Shaping a nanobody against MORN repeat-containing protein 2

A leucine flanked by glycines sits on one of the strands of MORN repeat-containing protein 2, the target here. Because glycine has no side chain, such a surface offers accessible backbone between its larger residues. The binder was a 113-residue nanobody, numbered sequentially along the chain. All structures and binding outcomes below were computed, and none was measured in an assay.

Target sequence: MMEEGIAKAGETSEVLQISFVFPNGDTYDGECSRSSTGAIERSGMGVNRGPKGMTYTGSWKKDRMHGLGKLEHPSGAMYEGEFIGNKFHGRGTYTFPDGTQYVGNFIENKMIGEGEYVDANKLQWKGSFHHKAAPGLKLRLKM

Starting nanobody: QVQLQESGGGLVQAGGSLRLSCAASGNIDSIYPIGWYRQAPGKEREFVAAILGSRYTRYADSVKGRFTISRDNAKNTVYLQMNSLKPEDTAVYYCASATRKYWGQGTQVTVSS

Predicted structure:
């Protein structure tokens, strides 16, 4: 039992380290903070594992994936790079289940603008990408 | 599990430079972010910089253009190059990853005017 003389600063949210199992089956190991209403929110660095095998390792803000991180899907698909509000947003690399990759920019989970495709032989192909599929080009991002 | 140890702090005059090291005792997994945080006395810990793999870096606005984060996989080490240091950069600096359960003691950086 901790006694007198131990007090938390009252002005700002404190950073805590937790291990927790959510009602939906997600597990979280990492830092957290208290919201203005007192609820515990994932915040800082941590790992979240979903019951179906999705794993996020990286930064959190207000219970959302935010900052740098990696999201891994059991299919072998993965995204590493920048996140805002649970979405791929900024610079990143998306790896498809077959090991091929897109390296470039994302806005709300969509590949946008200049980027590179890395094929199965590790050859790099440069091009401009749009959130709408170009004729003959099929890119699928799942969240 | 990665265990991290900070070093490289010291006393430096304003405008000077320091390089901090975050040495890992285990394999630094290039697919997970490693970052630097700092805490001045009486203030909460704040984000400074992070690196993911060899390609992705992120910086706090207060250090952009002055600090550079990098990694050396052969040495299992992440570096923070701090240039143009200001008295406001005085703090204990900590490195962290998503798999680090406890903060270490950090490394003290003191910038005199």
């Amino acid at each position: 039992m901790m006694e007198e003389g131990i007090a938390k600063a009252g002005e700002t949210s404190e950073v805590l380290q937790i291990s927790f199992v959510f009602p939906n089956g997600d597990t979280y190991d990492g830092e957290c903070s208290r919201s203005s209403t007192g609820a515990i929110e994932r915040s800082g660095m941590g790992v979240n594992r979903g019951p179906k095998g999705m794993t996020y390792t990286g930064s959190w803000k207000k219970d959302r994936m935010h900052g740098l991180g990696k999201l891994e899907h059991p299919s072998g698909a993965m995204y590493e790079g920048e996140f805002i509000g649970n979405k791929f947003h900024g610079r990143g690399t998306y790896t498809f289940p077959d090991g091929t990759q897109y390296v470039g920019n994302f806005i709300e989970n969509k590949m946008i603008g200049e980027g590179e495709y890395v094929d199965a032989n590790k050859l790099q192909w440069k091009g401009s990408f749009h959130h709408k599929a170009a004729p003959g080009l099929k890119l699928r991002l799942k969240m | 599990q990665v265990q991290l140890q900070e070093s490289g702090g010291g006393l430096v005059q304003a405008g000077g430079s320091l390089r901090l090291s975050c040495a890992a005792s285990g394999n630094i997994d290039s697919i997970y972010p490693i970052g630097w945080y700092r805490q001045a006395p009486g203030k909460e810990r704040e984000f400074v910089a992070a690196i993911l793999g060899s390609r992705y870096t992120r910086y706090a606005d207060s250090v952009k253009g002055r600090f550079t984060i990098s990694r050396d996989n052969a040495k299992n080490t992440v570096y923070l190059q701090m240039n143009s240091l200001k008295p406001e950069d005085t703090a204990v600096y900590y490195c962290a990853s998503a798999t680090r359960k406890y903060w270490g003691q950090g490394t003290q950086v003191t910038v005199s005017s």

At the start, the nanobody's CDR1 placed Tyr32 against target Thr57 and Pro33 against target Gly58 and Leu68. In CDR2, Leu52 and Arg58 also met that leucine, while Arg55 and Tyr56 hydrogen-bonded to target Thr93. Ala98 in CDR3 rested on target Gly46, and framework Trp103 bonded to target Glu31. Each variant was made from the best design so far, which I call the reference, and compared with it.

Changing isoleucine 31 to valine and arginine 58 to glutamine strengthened predicted binding. In CDR1, Ile31 had only grazed target Lys70, and valine made no lasting contact. Gln58 lay against target Gly67 and Leu68 just as arginine had, so the contacts did not explain the gain. Both changes were carried forward.

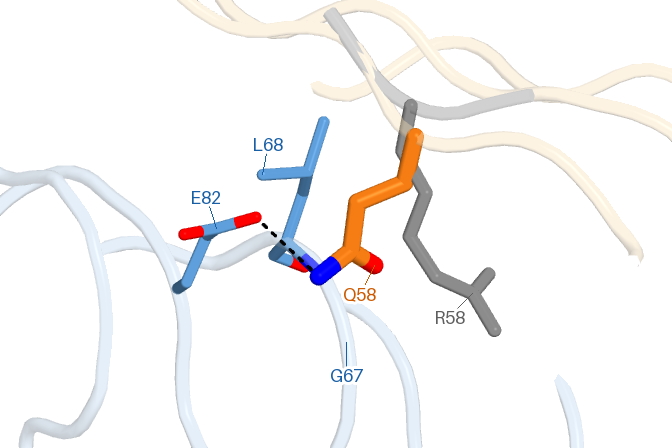
Arginine 58 to glutamine beside target Gly67, Leu68 and Glu82, with the old side chain gray, the new one orange and target residues blue. These views use one predicted model apiece and draw its polar contacts as dashes; some don't hold up in repeat predictions, and the text doesn't count them.

The lysine 101 to leucine variant was predicted to bind about as well as the reference. This CDR3 lysine had brushed target Gln17, Ser19 and Asp29, while leucine brushed only Gln17, and binder Arg45 came off target Val15. The lysine's charge apparently mattered little. The reference stayed.

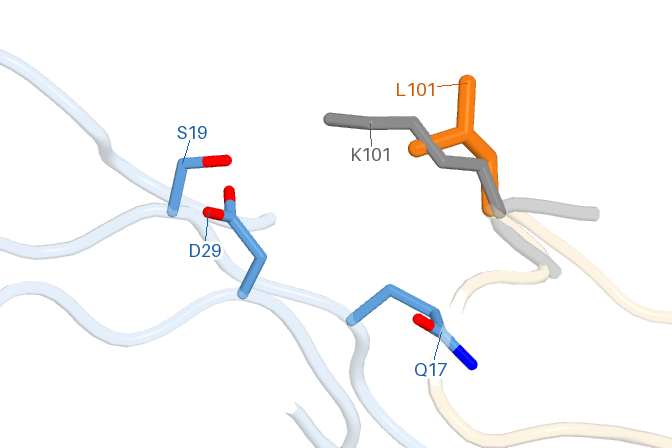
Lysine 101 to leucine near target Gln17, Ser19 and Asp29.

With arginine 55 to asparagine, modelled target engagement fell sharply. Arginine had bonded to target Thr93 and leaned on Val103, whereas asparagine held neither, probably because it was too short. Binder Pro33 and Tyr56 also lost their packing against target Leu68.

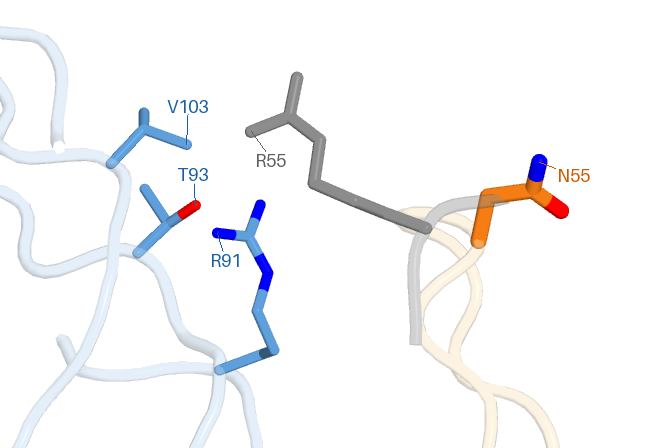
Arginine 55 to asparagine near target Arg91, Thr93 and Val103.

The predicted consequence of proline 33 to serine with tyrosine 56 to phenylalanine was much weaker binding. No reliable pose emerged. Pro33 had covered target Met45, Thr57, Gly58 and Leu68. Tyr56 had lain across target Leu68, Gly81, Arg91 and Gly92, bonding to the Gly92 and Thr93 backbone and the Thr93 side chain. Phenylalanine lacks the hydroxyl and serine offers less nonpolar surface, so either could have been responsible.

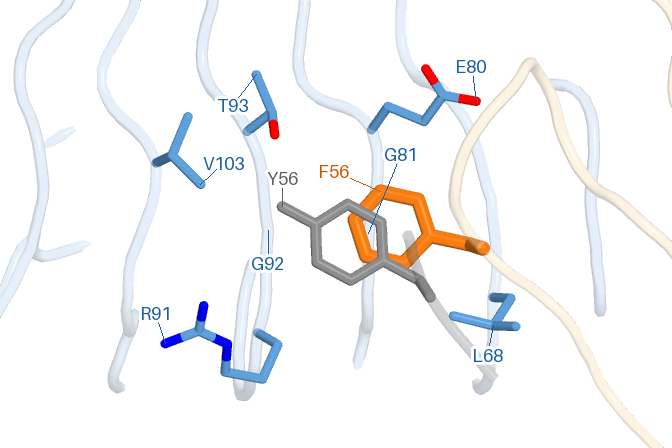
Tyrosine 56 to phenylalanine among target Leu68, Gly81, Arg91, Gly92 and Thr93.

Against the reference, the variant with tyrosine 56 to arginine and serine 97 to glycine was expected to bind far more weakly. It could not be placed with confidence. Arginine gave up the ring that had fitted over the target's glycines and may have been repelled by target Arg91. Ser97 had only skimmed target Met45, but glycine could have loosened CDR3.

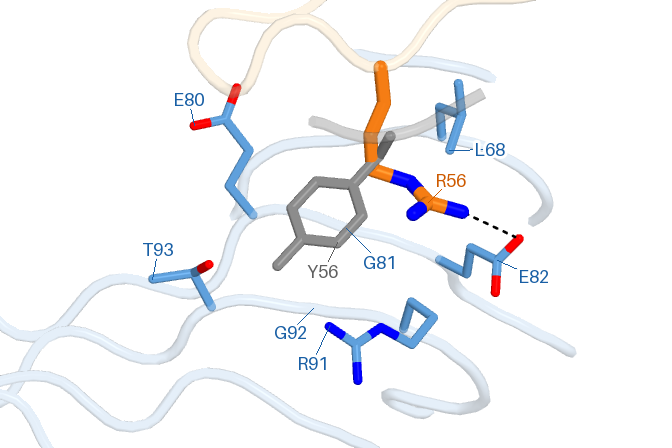
Tyrosine 56 to arginine among target Leu68, Glu80, Gly81, Arg91 and Thr93.

Alanine 50 to serine with arginine 100 to tyrosine reduced predicted engagement. Ala50 in CDR2 had been at the edge of target Leu68, and serine formed a hydrogen bond to target Glu82. In CDR3, tyrosine lost the arginine's faint contact with target Gln17. The pose shifted and binder Arg55 left target Val103, so the new bond came within a poorer overall fit.

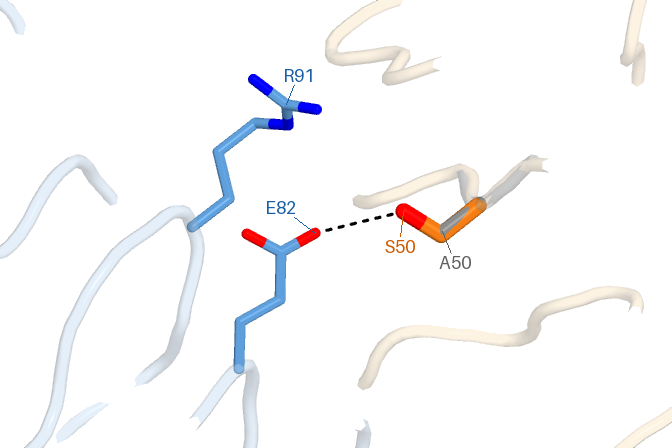
Alanine 50 to serine near target Glu82 and Arg91, with the old binder laid onto the new pose.

Glycine 35 to leucine with lysine 101 to glutamate greatly weakened computed binding. There was no dependable pose. Gly35 in CDR1 had been just within reach of target Met45, and a branched leucine may have crowded that space. Alternatively, glutamate may have been repelled by target Asp29, which the lysine had brushed.

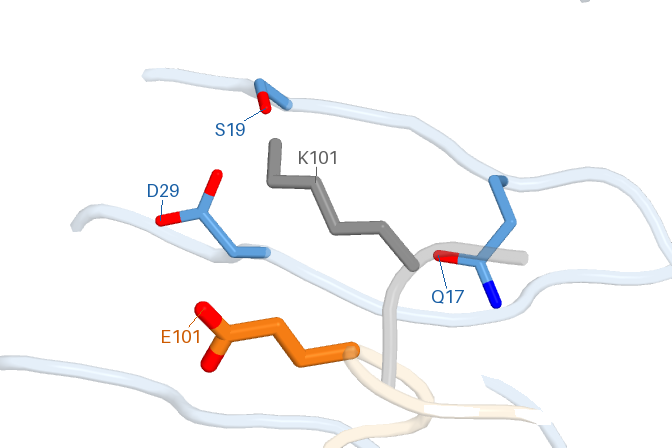
Lysine 101 to glutamate near target Gln17, Ser19 and Asp29, with the variant laid onto the earlier pose.

The variant carrying tyrosine 56 to aspartate and threonine 57 to methionine was predicted to bind much more weakly than the reference. Its placement was uncertain. Binder Thr57 had made only glancing contact with target Leu68 and Glu82. Aspartate plausibly cost more, removing the tyrosine's broad packing and putting a negative charge near target Glu80 and Glu82, though the changes were not separated.

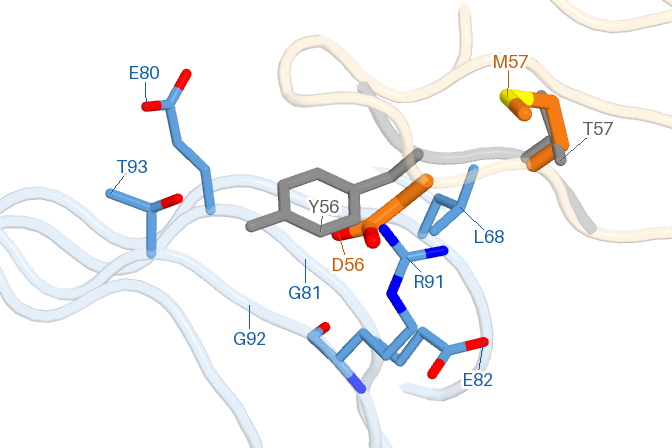
Tyrosine 56 to aspartate and threonine 57 to methionine near target Leu68, Glu80, Glu82 and Arg91, with the variant laid onto the earlier pose.

For alanine 50 to leucine with arginine 55 to valine, predicted engagement dropped steeply. The model found no convincing pose. Valine had neither the arginine's length nor a group able to bond to target Thr93, consistent with the asparagine result. Leucine may also have been too bulky beside target Leu68.

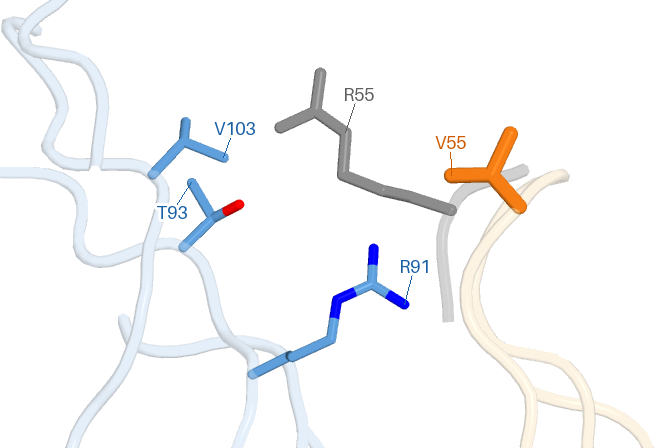
Arginine 55 to valine near target Arg91, Thr93 and Val103, with the variant laid onto the earlier pose.

Tyrosine 32 to histidine with leucine 52 to valine left predicted binding much weaker. Histidine, like tyrosine in the reference, hardly met target Thr57. Leu52 had spanned target Leu68, Gly69 and Glu80, but the shorter valine reached only Leu68. Binder Arg55 lost its contacts and Pro33 left target Leu68. New contacts, including a salt bridge from binder Asp29 to target Lys70, evidently did not compensate.

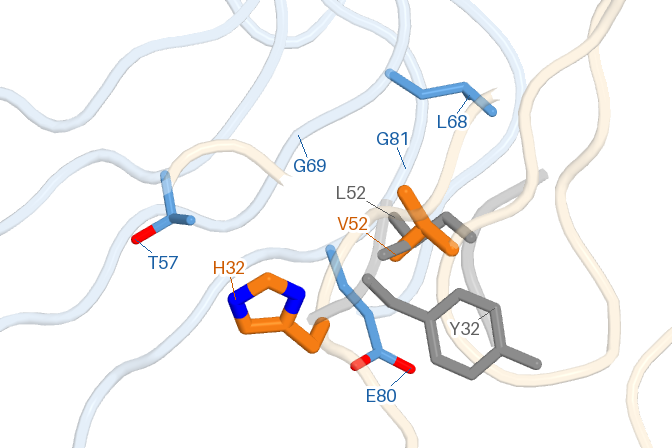
Leucine 52 to valine and tyrosine 32 to histidine near target Thr57, Leu68, Gly69 and Glu80.

The glycine 35 to asparagine variant was predicted to bind more tightly than the reference. Where glycine had scarcely reached target Met45, asparagine packed against it and hydrogen-bonded to target Ser59. Binder Leu52 also gained contact with target Lys70. The small amide seemed to fill a gap while finding a polar partner, and this variant became the reference.

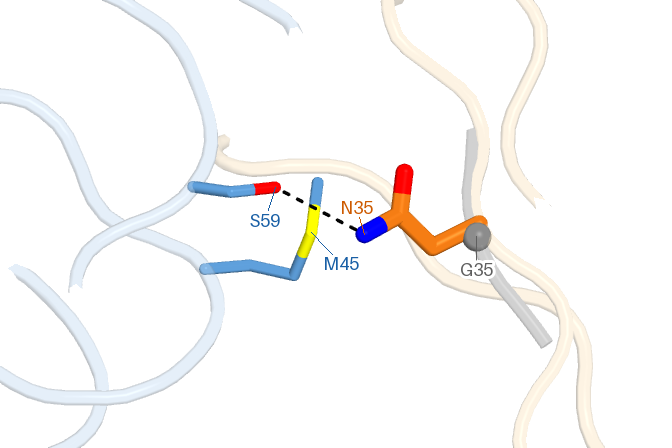
Glycine 35 to asparagine beside target Met45 and Ser59.

Aspartate 29 to glutamine with tyrosine 32 to tryptophan strongly reduced modelled engagement. Both original CDR1 residues had lightly touched target Lys70, and neither replacement did. Binder Leu52 traded target Lys70 for Gly69, Pro33 left target Leu68, and Ala98 left target Thr57. The larger ring or the lost negative charge may have unsettled the loop.

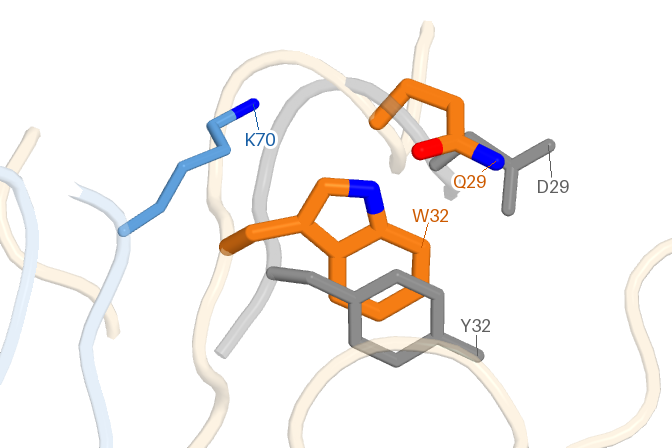
Tyrosine 32 to tryptophan and aspartate 29 to glutamine near target Lys70.

Threonine 57 to phenylalanine weakened predicted binding. The ring only skimmed target Leu68 and Glu82, as threonine had, and now Arg91 too. Binder Tyr32, Pro33 and Arg45 gained contacts, but Leu52 lost target Lys70 and Ala98 lost target Thr57. The extra bulk apparently found no pocket to fill.

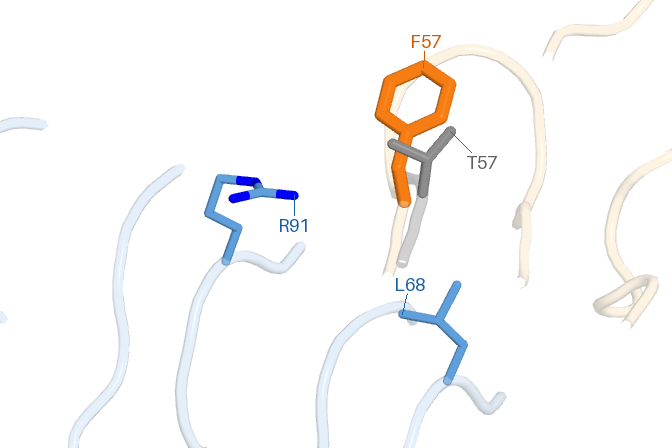
Threonine 57 to phenylalanine near target Leu68 and Arg91.

With aspartate 29 to lysine and leucine 52 to arginine, the variant was expected to bind far less well than the reference. No trustworthy pose was found. Asp29 had been near target Lys70, and Leu52 had packed against target Leu68, Lys70 and Glu80. Both changes brought positive charge toward that lysine, and arginine also replaced a compact hydrophobic contact, either of which could explain the loss.

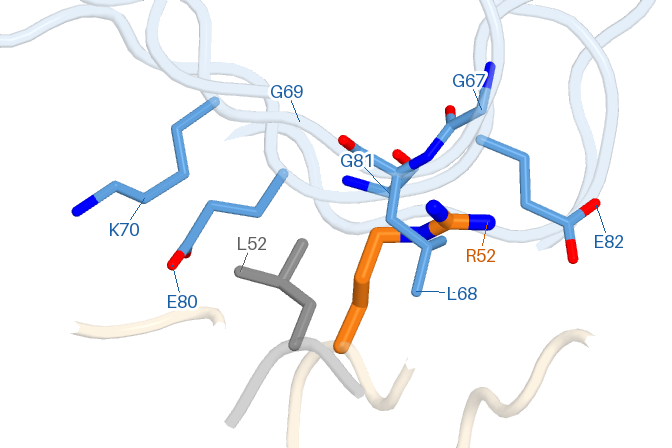
Leucine 52 to arginine near target Leu68, Lys70 and Glu80, with the variant laid onto the earlier pose.

Proline 33 to leucine with alanine 98 to proline improved predicted engagement. Pro33 had met target Thr57, Gly58 and Leu68, whereas leucine lay against the hydrophobic Met45 and Leu68. Pro98 kept the alanine's contacts with target Met45, Gly46 and Thr57 and may have stiffened CDR3. Binder Tyr32 gained packing and a hydrogen bond with target Glu80, and Arg45 formed a salt bridge with target Glu31, although Leu52 left target Lys70. Both changes were carried forward, with the credit undivided.

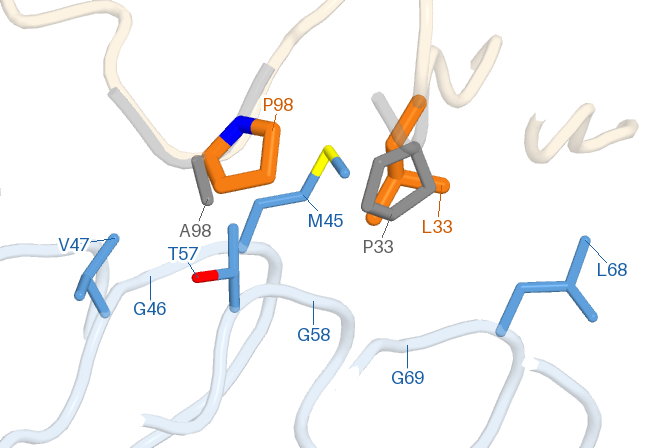
Alanine 98 to proline and proline 33 to leucine near target Met45, Gly46, Thr57 and Leu68.

The computed consequence of asparagine 35 to valine with isoleucine 51 to phenylalanine was a large loss of binding. Valine still packed against target Met45 but could not bond to Ser59. In CDR2, phenylalanine stayed as marginal to target Leu68 as isoleucine had been. Despite some new packing elsewhere, binder Tyr37 came off target Met45 and Gln58 off target Glu82. This fitted a need for polarity at position 35, though the phenylalanine may have distorted its surroundings.

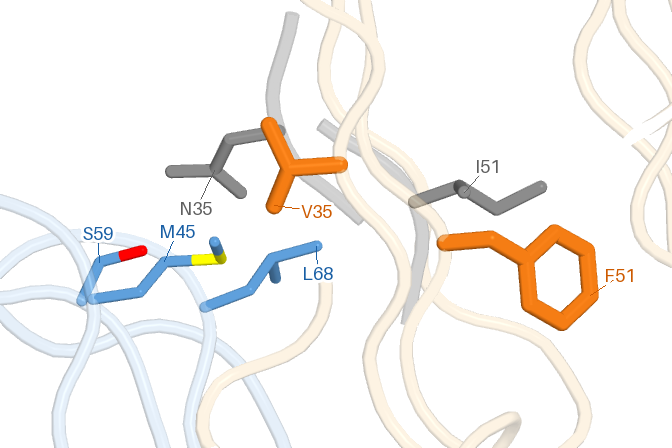
Asparagine 35 to valine and isoleucine 51 to phenylalanine near target Met45, Ser59 and Leu68.

The variant with glutamine 58 to asparagine and proline 98 to alanine was predicted to bind far more weakly than the reference. Gln58 had by then covered target Gly67, Leu68 and Glu82 and bonded to that glutamate, while the shorter asparagine retained only Leu68. Alanine kept target Met45 and Gly46 but lost Thr57. The pose moved, and binder Asn35 lost its bond to target Ser59. Shorter reach or a looser CDR3 could each have contributed.

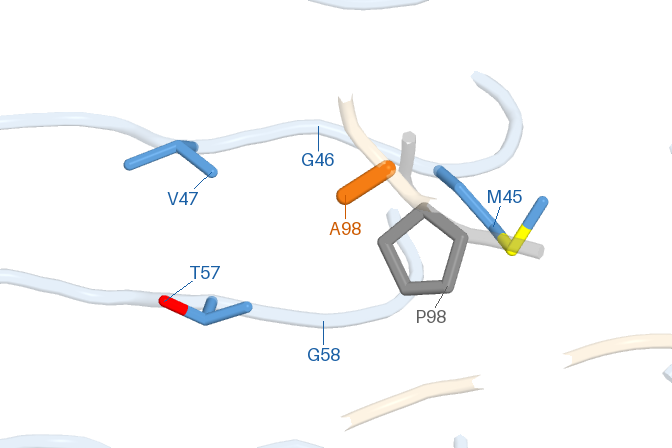
Proline 98 to alanine near target Met45, Gly46 and Thr57.

The best design overall therefore carried Val31, Leu33, Asn35, Gln58 and Pro98. It was predicted to bind far better than the starting nanobody, with a confidently modelled interface.

Final nanobody: QVQLQESGGGLVQAGGSLRLSCAASGNIDSVYLINWYRQAPGKEREFVAAILGSRYTQYADSVKGRFTISRDNAKNTVYLQMNSLKPEDTAVYYCASPTRKYWGQGTQVTVSS

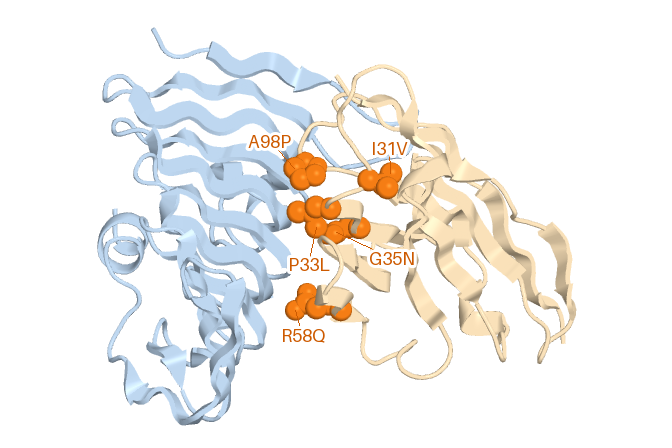
The final complex, with the target pale blue, the binder pale orange and side chains that differ from the start as orange spheres.

The predictions favored a binder that covered target Met45 and Leu68 with nonpolar surface and supplied hydrogen bonds around them. On the binder, that meant leucines at 33 and 52 and proline at 98, supported by Tyr37, Ala50 and Ala96. It also meant a small amide at 35 for target Ser59, a longer one at 58 for target Glu82, and tyrosine at 32 for target Glu80. In CDR2, they favored a long arginine at 55 reaching target Val103, and tyrosine at 56 lying over the target's glycines and bonding to Gly92 and Thr93. Framework Arg45 and Trp103 held target Val15 and Glu31.

The predictions disfavored shortening binder positions 52, 55 or 58, replacing Tyr56, adding bulk at 57, and bringing like charges together, although binder Glu44 remained near target Glu14. The firmest evidence concerned positions 35, 55 and 57, which were changed alone, while most other preferences were inferred from paired changes.